Mutations in a minibinder against a DUF2271 domain-containing protein

An arginine on an exposed strand marked the binding site on the target, a DUF2271 domain-containing protein from Bergeyella cardium. The starting 81-residue minibinder paired its fourth strand with that strand and laid an acidic helix against the arginine and nearby lysines. Every structure was predicted, and every statement about binding rests on interface scores computed from those structures, not on measurement.

Target sequence: MRFLKQSFLFGFFALLFSTQAQAQSSKYKLMLQMTNYDGENAYLVVSLINPNGEYEKTLAVMGDNKKWYKGLKEWFKAQNQKPEQLSAITGASVGAGDRSTTVLNIDDSVFDKGYKLRIESAVEHAKYHTEDAVIPLTQADFSKKVSGKGYVRTVKLNKL

Starting binder sequence: MKIEIKKIKGNRAKVHVTLDSGVILKYRLRSVEGEIIQDPLLLSSEVPGVSEEELEEIEDKVFKEVEKEFKKAYKKYLENQ

The two are predicted to dock like this:
């Protein structure tokens, strides 16, 4: 009896470790179309936001000069509290009228849980937009086109 | 419309799409970890006579054509090693 209980406890603990090691993510293509605004190239960041509206992590940064990161105010505040490695997810800044695509890695587990993607945008000597665009991470809506409120005209997410 | 792959070098491709209107869309694409991405380029946010939905359809075709060509080129490279 005592011997069987201890073996069962060890087996259960090993199973928990195994399941935690199997988190999976999928690749998504993010299409970005900028408005014809008048100004310098924009810096943008795509962030994962949890169901409580809190920053969770960075998915992509459009802009590689760290001098300008402080213009992405909410994201930069989060980076100061919990710095992340950005080198693999950082690309060029995007200009007025530009159209581009990039690839995001998004954990499968965040869908239909109240998570969203938030796109911040900033232009040197111009306005900052905390929520230029927001993409809900629901299976029903994640791939719908989203109109931006600031420098972004349109974004669209497609699973690869 | 007419899709022309103008150049493939390494993991990069230049593609021109000539629409029936005569408008030419000029794409610069990269293959990164098996996925096609599009480098930023000025298209003007409203290409005359082309809707956003049409651009998506055009780009889907372009990405598929370029993916085929990257796969073909890679197979040739392996055969010549």
């Amino acid at each position: 009896m005592r011997f069987l209980k201890q073996s069962f406890l060890f087996g259960f603990f090993a199973l928990l470790f195994s399941t935690q090691a199997q988190a999976q993510s999928s690749k998504y293509k993010l299409m970005l179309q900028m408005t014809n605004y008048d100004g310098e190239n924009a810096y943008l960041v795509v962030s994962l936001i949890n169901p409580n509206g809190e920053y969770e992590k960075t998915l992509a940064v459009m802009g590689d000069n760290k001098k300008w990161y402080k213009g992405l105010k909410e994201w930069f505040k989060a980076q100061n509290q919990k710095p992340e490695q950005l080198s693999a997810i950082t690309g060029a800044s995007v200009g007025a009228g530009d159209r581009s695509t990039t690839v995001l890695n998004i954990d499968d587990s965040v869908f239909d849980k109240g998570y969203k993607l938030r796109i911040e945008s900033a232009v040197e000597h111009a306005k900052y937009h905390t929520e230029d665009a927001v993409i809900p991470l629901t299976q029903a809506d994640f791939s719908k086109k989203v109109s931006g409120k600031g420098y972004v005209r349109t974004v669209k997410l497609n699973k690869l | 419309m007419k899709i022309e792959i103008k150049k493939i070098k390494g993991n990069r491709a230049k593609v021109h799409v000539t629409l029936d209107s005569g408008v030419i869309l000029k794409y610069r694409l990269r293959s990164v970890e098996g996925e096609i991405i599009q480098d930023p380029l000025l298209l003007s946010s409203e290409v005359p006579g082309v809707s956003e939905e049409e651009l998506e359809e055009i780009e889907d075709k372009v990405f598929k054509e370029v993916e085929k060509e990257f796969k073909k080129a890679y197979k040739k490279y392996l055969e010549n090693q």

The arginine was target R99. All mutations were in the binder, and each trial was compared with its parent, the best design up to that point.

Trial 1. S45E+E59D changed a loop serine that hydrogen-bonded to target N36 and R153, and a helix glutamate that formed a salt bridge with target R99. Predicted affinity was far lower, and the parent was retained. The variant could not be docked reliably, leaving no contacts to explain the loss or assign it to either mutation.

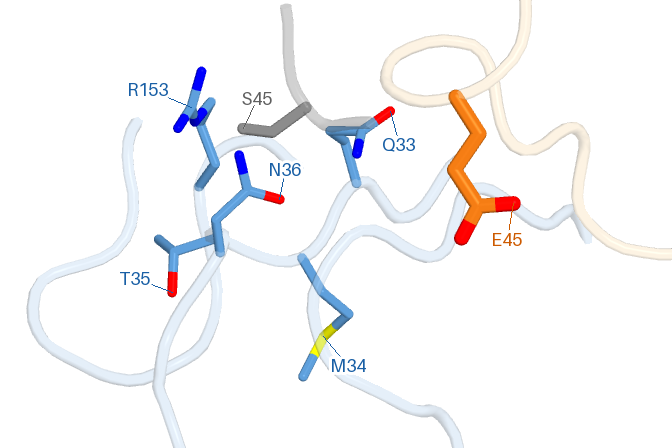
S45E near target N36 and R153, with the variant laid onto the parent's pose, the old side chain in gray, the new in orange and target residues in blue. Here and below, any dashes link polar atoms that lie close in one sampled model; the description keeps to bonds found in a majority of the models.

Trial 2. E52K+E53M removed neighboring helix glutamates, which formed salt bridges with target R99 and K145, respectively. The variant came out far behind in the prediction, with no dependable binding mode, and was dropped. Placing a lysine and an uncharged methionine opposite a positive patch probably exchanged attraction for repulsion.

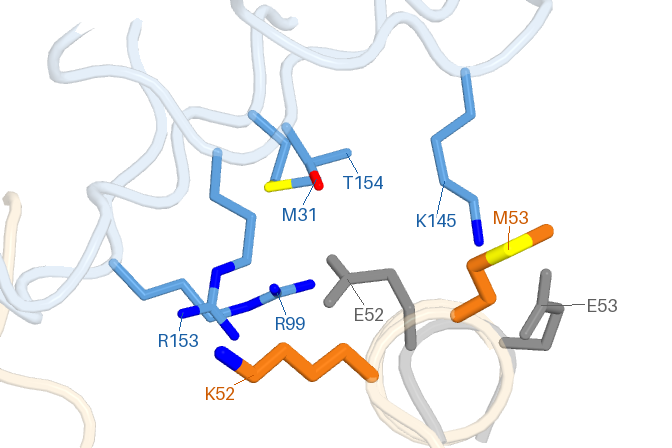
E52K+E53M, overlaid on the parent's pose, near target R99, K145 and R153.

Trial 3. L41M+S45E+E52D altered strand residue L41, whose backbone paired with target R99, loop residue S45 beside target N36 and R153, and helix residue E52, bridged to target R99. Predicted binding was much stronger, and the variant became the parent. M41 kept the backbone pairing, E45 formed a salt bridge with target R153, and D52 bridged to target K145. Better charge matching was a plausible cause, although no mutation was isolated. Since S45E was accommodated here, suspicion for trial 1 fell on E59D or on that combination.

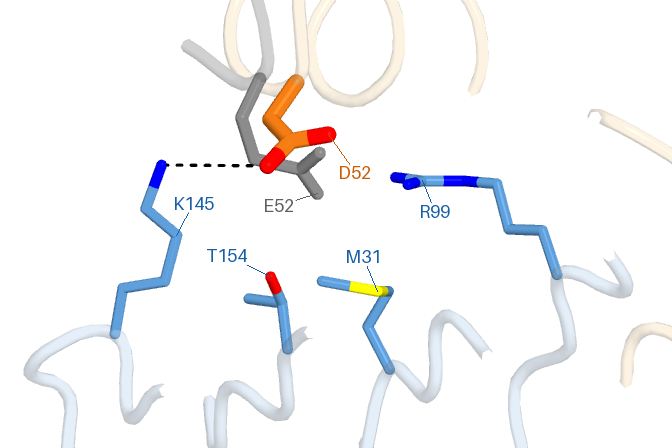
E52D with target R99 and K145.

Trial 4. Q38E+L42Y replaced a strand glutamine that hydrogen-bonded to target T101 and a loop leucine resting on target G97. The variant was far inferior by the score and was discarded. The binder shifted, leaving E38 against target A88 and Y42 against target S100, and the bonds from position 38 to target T101 disappeared. The bulkier tyrosine, alone or with the new charge, may have disturbed the strand pairing.

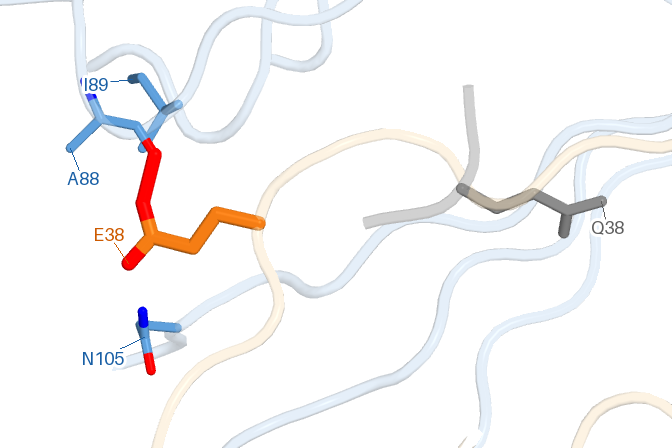
Q38E near target A88 and I89, with the parent laid onto the new pose.

Trial 5. D39L+P40Y changed adjacent strand residues: D39 made little contact with the target, while P40 lay against target V94, D98 and S100. Predicted affinity was higher, and both mutations were carried forward. L39 gained backbone pairing with target T101, and Y40 hydrogen-bonded to target D98 and the G95 backbone. Binder R30 also formed a salt bridge with target D64. Leucine and tyrosine suit a β-strand better than aspartate and proline, so a more regular strand was a likely reason.

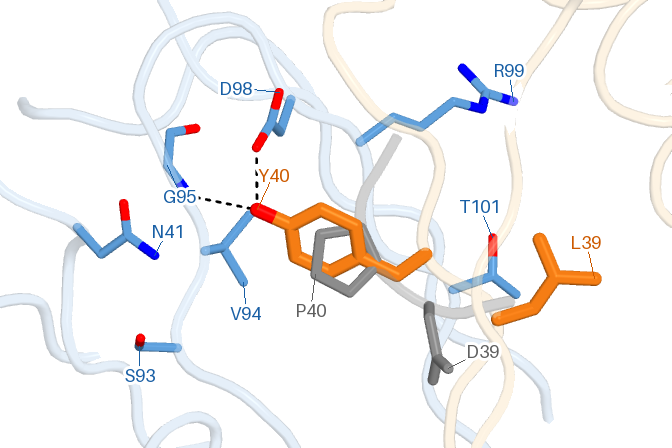
D39L+P40Y along target V94, G95, D98 and T101.

Trial 6. L43A+D60V shortened a loop leucine whose backbone bonded to target D98 and removed a helix aspartate bridged to target K29. Predicted affinity was essentially unchanged, so the parent stayed. A43 kept the backbone bond, whereas V60 only grazed target K29. Neither the leucine side chain nor that salt bridge appeared essential.

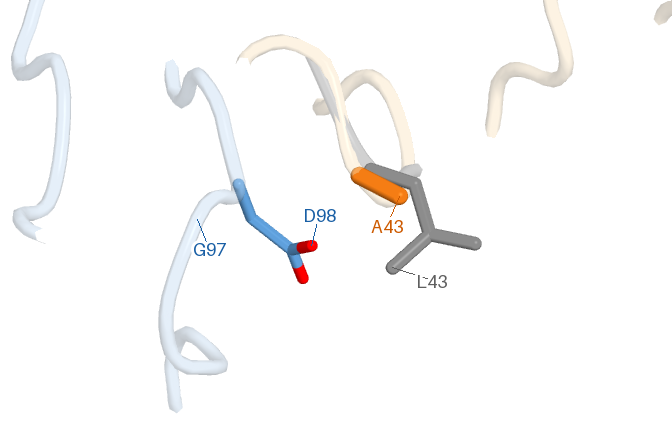
L43A beside target G97 and D98.

Trial 7. I37R+Q38E+E56D involved I37, backbone-paired with target V103; Q38, hydrogen-bonded to target A92 and S100; and E56, bridged to target K156. The variant came out level in the prediction and was not adopted. R37 kept the pairing but lay near the like charge of target K27, and E38 retained only the bond to target A92. D56 bridged to target R99 and K145, so gains and losses may have canceled. Q38E was evidently tolerable in this background.

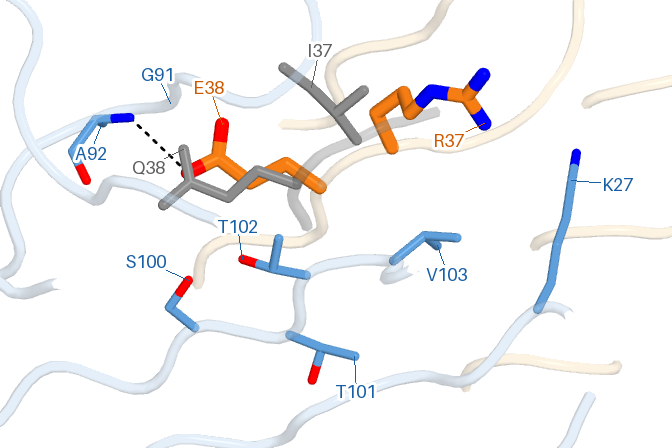
I37R+Q38E near target K27, A92, S100 and V103.

Trial 8. L39E+D60Q replaced the leucine paired with the backbone of target T101 and the aspartate bridged to target K29. Predicted binding was weaker, and the parent was kept. The binder moved, both interactions were lost, and binder R30 left target D64. Because D60V had been tolerated, L39E was the likelier cause; like the original aspartate, glutamate did not pair with target T101.

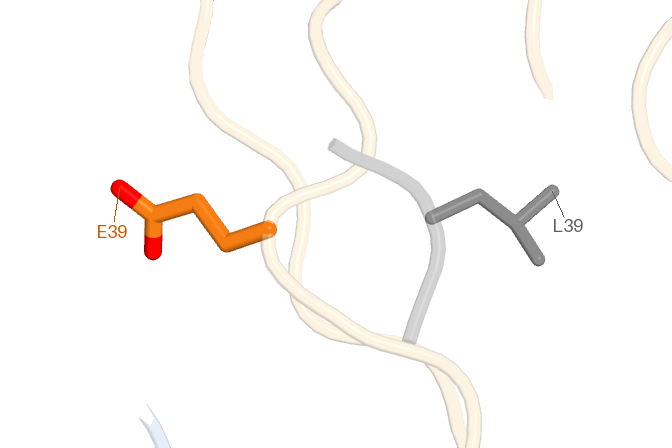
L39E, with the parent laid onto the new pose and no target residue near enough to be drawn.

Trial 9. R28K+M41G+S44G+E45M changed R28, which had no consistent target contact, M41 on target R99, and loop residues S44 and E45. Both loop residues bonded to target Q33 and G97, and E45 also bridged to target R153. The variant was comparable by the score and was set aside. G41 preserved the backbone pairing, G44 made little contact, and M45 merely leaned on target N36. The loop's polar contacts therefore seemed dispensable, although a new salt bridge from binder R12 to target D64 may have compensated.

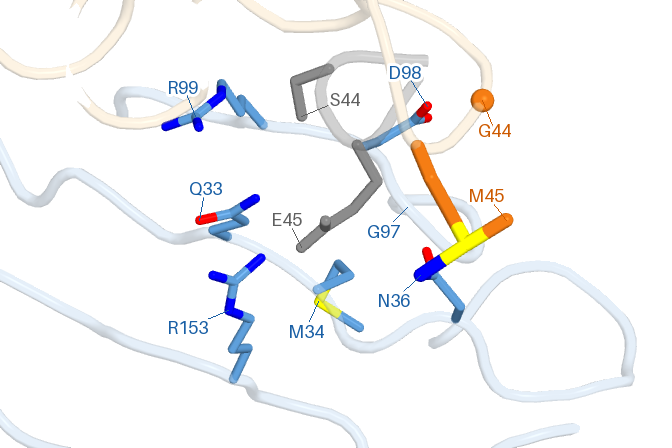
S44G+E45M near target Q33, N36, G97 and R153.

Trial 10. Y40M+E59L+F63L replaced the tyrosine bonded to target G95 and D98, the glutamate bridged to target R99, and a helix phenylalanine lying on target V103. Predicted affinity held steady, and the parent remained. M40 covered target V94, D98 and S100, L59 rested on target K29 and T101, and L63 made only marginal contact. Nonpolar packing apparently could substitute for the polar interactions at positions 40 and 59.

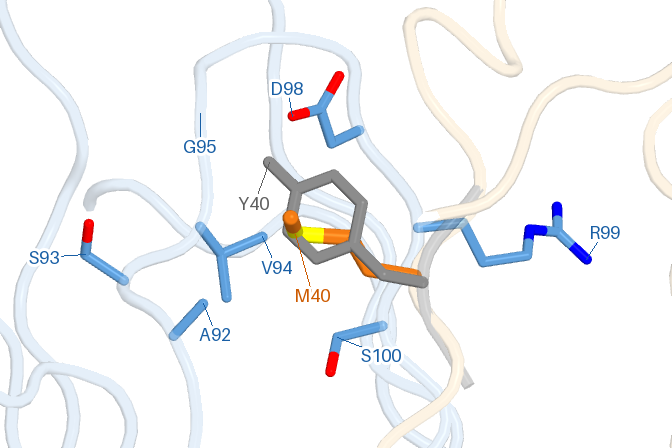
Y40M against target V94, D98 and S100.

Trial 11. R30L+Q38H+Y40S+L43Q altered strand residues R30, bridged to target D64; Q38, bonded to target A92 and S100; and Y40, on target V94 and D98. It also changed L43, whose backbone bonded to target D98. Together these mutations were expected to reduce affinity, and none was kept. L30 and S40 scarcely reached the target, H38 lost target A92 while still bonding to S100, and Q43 kept its backbone bond. Reduced coverage of the target's G91–V94 loop was a plausible shared cause.

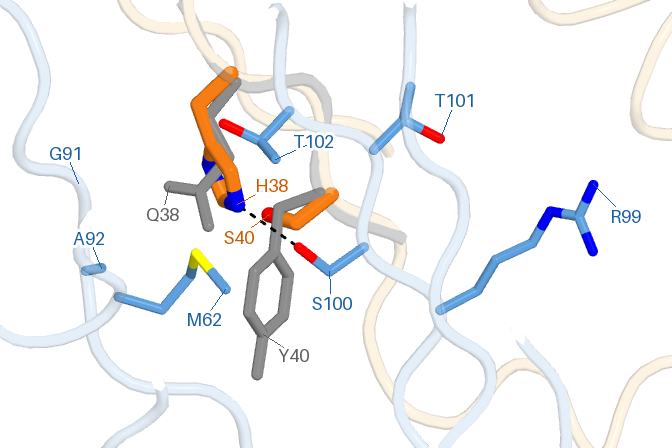
Q38H+Y40S near target A92, S100 and T102.

Trial 12. R30I+Q38P+E53P+F63L changed R30 and Q38, both resting on target G91 and A92, along with E53, bridged to target K145, and F63, on target V103. Predicted affinity was much lower, no reliable complex emerged, and the variant was rejected. Proline lacks a backbone NH and could have disrupted both the strand and the helix. The arginine's salt bridge to target D64 was also forfeited, so the causes could not be separated.

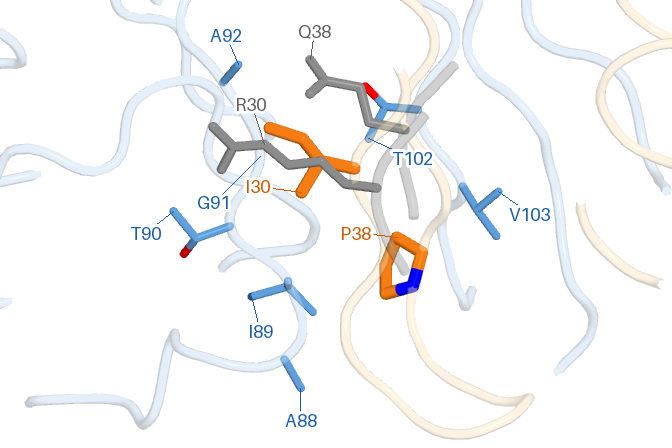
R30I+Q38P, overlaid on the parent's pose, near target T90, G91, A92 and T102.

Trial 13. V32M+Y40F+L55Q changed a strand valine touching target A88, the tyrosine bonded to target G95 and D98, and a helix leucine against target R99. The prediction placed the variant alongside the parent, which was retained. M32 extended to target S87, F40 lay on target A92 and S100, and Q55 largely withdrew from target R99. As in trial 10, bulk at position 40 seemed more useful than the hydroxyl group.

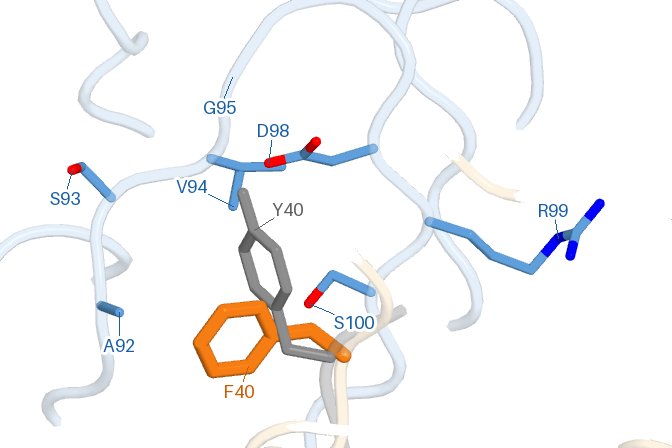
Y40F near target A92, V94, D98 and S100.

Trial 14. M41Q+L43E put polar side chains at positions whose backbones bonded to target R99 and D98, respectively. No appreciable change in affinity was expected, and the parent stood. Both backbone interactions persisted, and Q41 lay against target R99 as methionine had. Reliance on the main chain probably explained the tolerance.

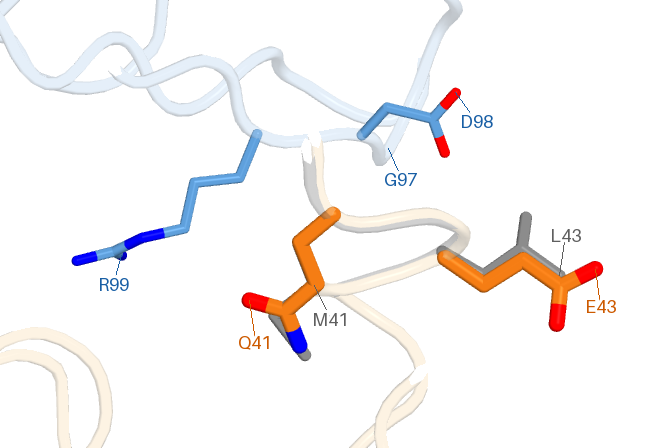
M41Q+L43E beside target G97, D98 and R99.

Trial 15. I37R+L43H+E45Q+E56D changed I37 and L43, which had backbone bonds to target V103 and D98, and E45 and E56, which bridged to target R153 and K156. The variant came out ahead in the prediction and became the parent. R37 lay across target I89, T90 and V103 and bonded to the backbone of target A88. H43 bonded to the backbone of target A96, Q45 to target N36, and D56 bridged to target R99 and K145. These contacts may have helped collectively, since I37R and E56D had brought no net gain in trial 7, where they accompanied Q38E and the arginine lay near target K27.

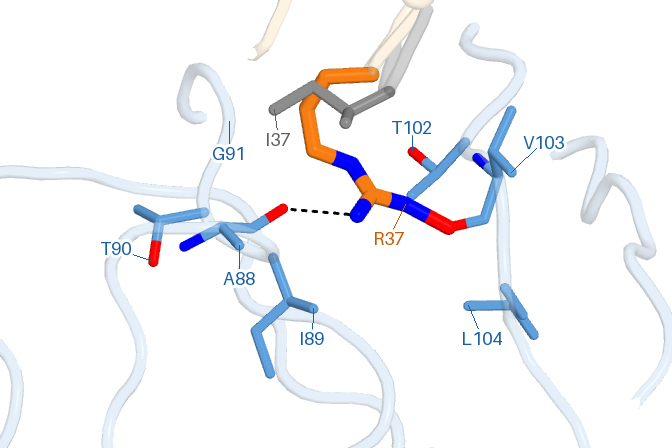
I37R with target A88, I89, T90 and V103.

Trial 16. I36T+Q45D replaced a strand isoleucine at the fringe of target V103 and the glutamine bonded to target N36. Predicted binding was far weaker, and neither mutation was kept. T36 remained peripheral and D45 still bonded to target N36, although binder R37 left target I89 and T90, and binder R12 left target D64. These changes did not readily explain so large a loss; I36T might have weakened the binder's own packing.

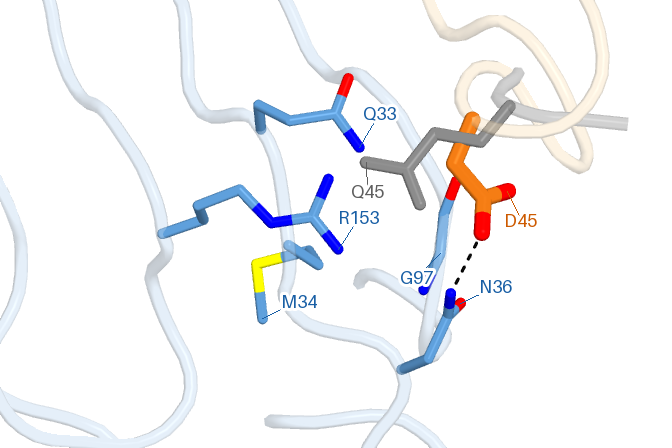
Q45D near target Q33, N36 and R153.

Trial 17. Q45K+L55R+E59V changed Q45, bonded to target N36; L55, on target R99; and E59, now bridged to target K29 and bonded to target T101. The variant was inferior by the score and was dropped. K45 touched target N36 and G97 without the hydrogen bond, R55 sat close to target R99, and V59 rested on target M31. Each mutation made the binder more positive, so repulsion from this basic surface was a likely cause.

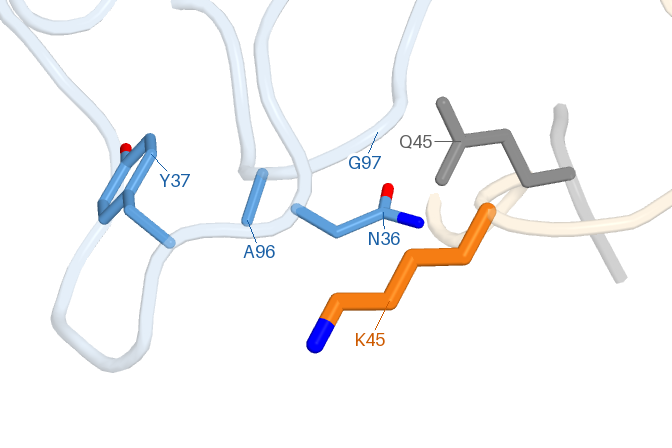
Q45K near target N36 and G97, with the parent laid onto the new pose.

Trial 18. R37I+M41T+H43L+Q45S restored the starting residues in place of R37, H43 and Q45, which contacted target A88–T90, A96 and N36, respectively. It also changed M41, backbone-paired with target R99. Predicted affinity was about the same, and the parent was retained. I37 and L43 kept only their backbone bonds and S45 made little contact, while T41 added hydrogen bonds to target D98 and the R99 backbone. Either threonine compensated, or the lost side-chain contacts had contributed little.

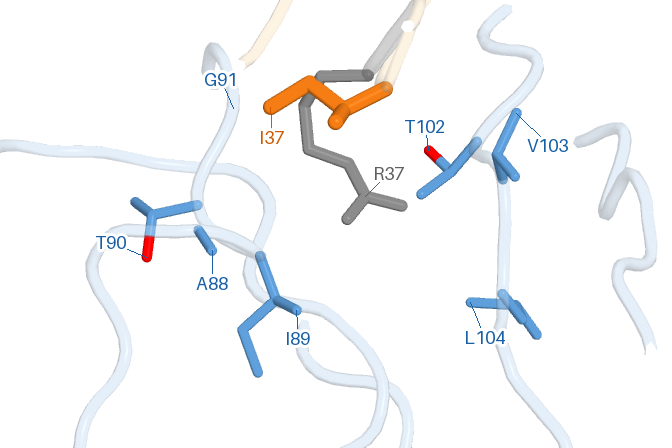
R37I beside target A88, I89, T90 and V103.

The best design overall came from trial 15, and its predicted binding was much stronger than that of the starting binder. It carried I37R+D39L+P40Y+L41M+L43H+S45Q+E52D+E56D, and its interface was modelled with confidence.

Final binder sequence: MKIEIKKIKGNRAKVHVTLDSGVILKYRLRSVEGEIRQLYMLHSQEVPGVSDEELDEIEDKVFKEVEKEFKKAYKKYLENQ

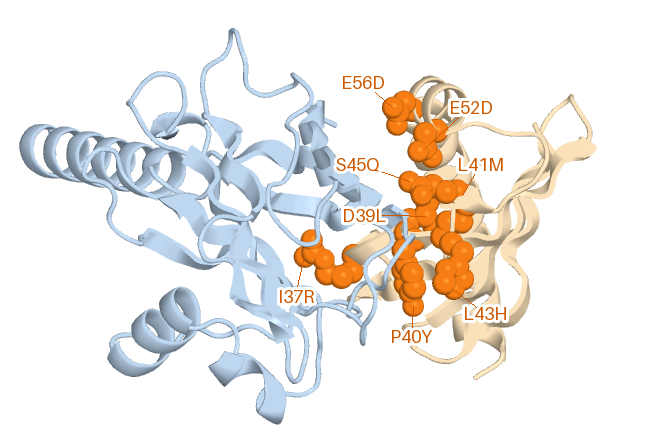
The final complex, with the target in pale blue, the binder in pale orange and side chains that differ from the start as orange spheres.

For this target, the predictions favored a continuous edge strand, with binder positions 37, 39 and 41 pairing through their backbones with target V103, T101 and R99. Leucine was preferred to an acidic residue at 39, and large side chains (tyrosine, phenylalanine or methionine) suited 40. Glutamine at 38 and arginine at 30 held the target's G91–A92 segment, with the arginine also reaching target D64, although neither was tested alone. Positions 41 and 43 accepted varied side chains, as did 45, where no particular contact appeared essential.

The predictions also favored an acidic helix facing the target's basic residues, with aspartates at binder positions 52 and 56 around target R99, R153 and K145. Glutamate at 53 was worth keeping, as both variants lacking it fell far behind, albeit with other mutations. The carboxylates at 59 and 60 could each be replaced in some combinations. The changes to avoid, all inferred from combined mutations, were positive charge at 52 or 55, proline within the pairing strand or helix, and loss of bulk at 30 and 40 together. E59D, L42Y and the I36T+Q45D pair also warranted caution, having appeared only in variants with far lower predicted affinity.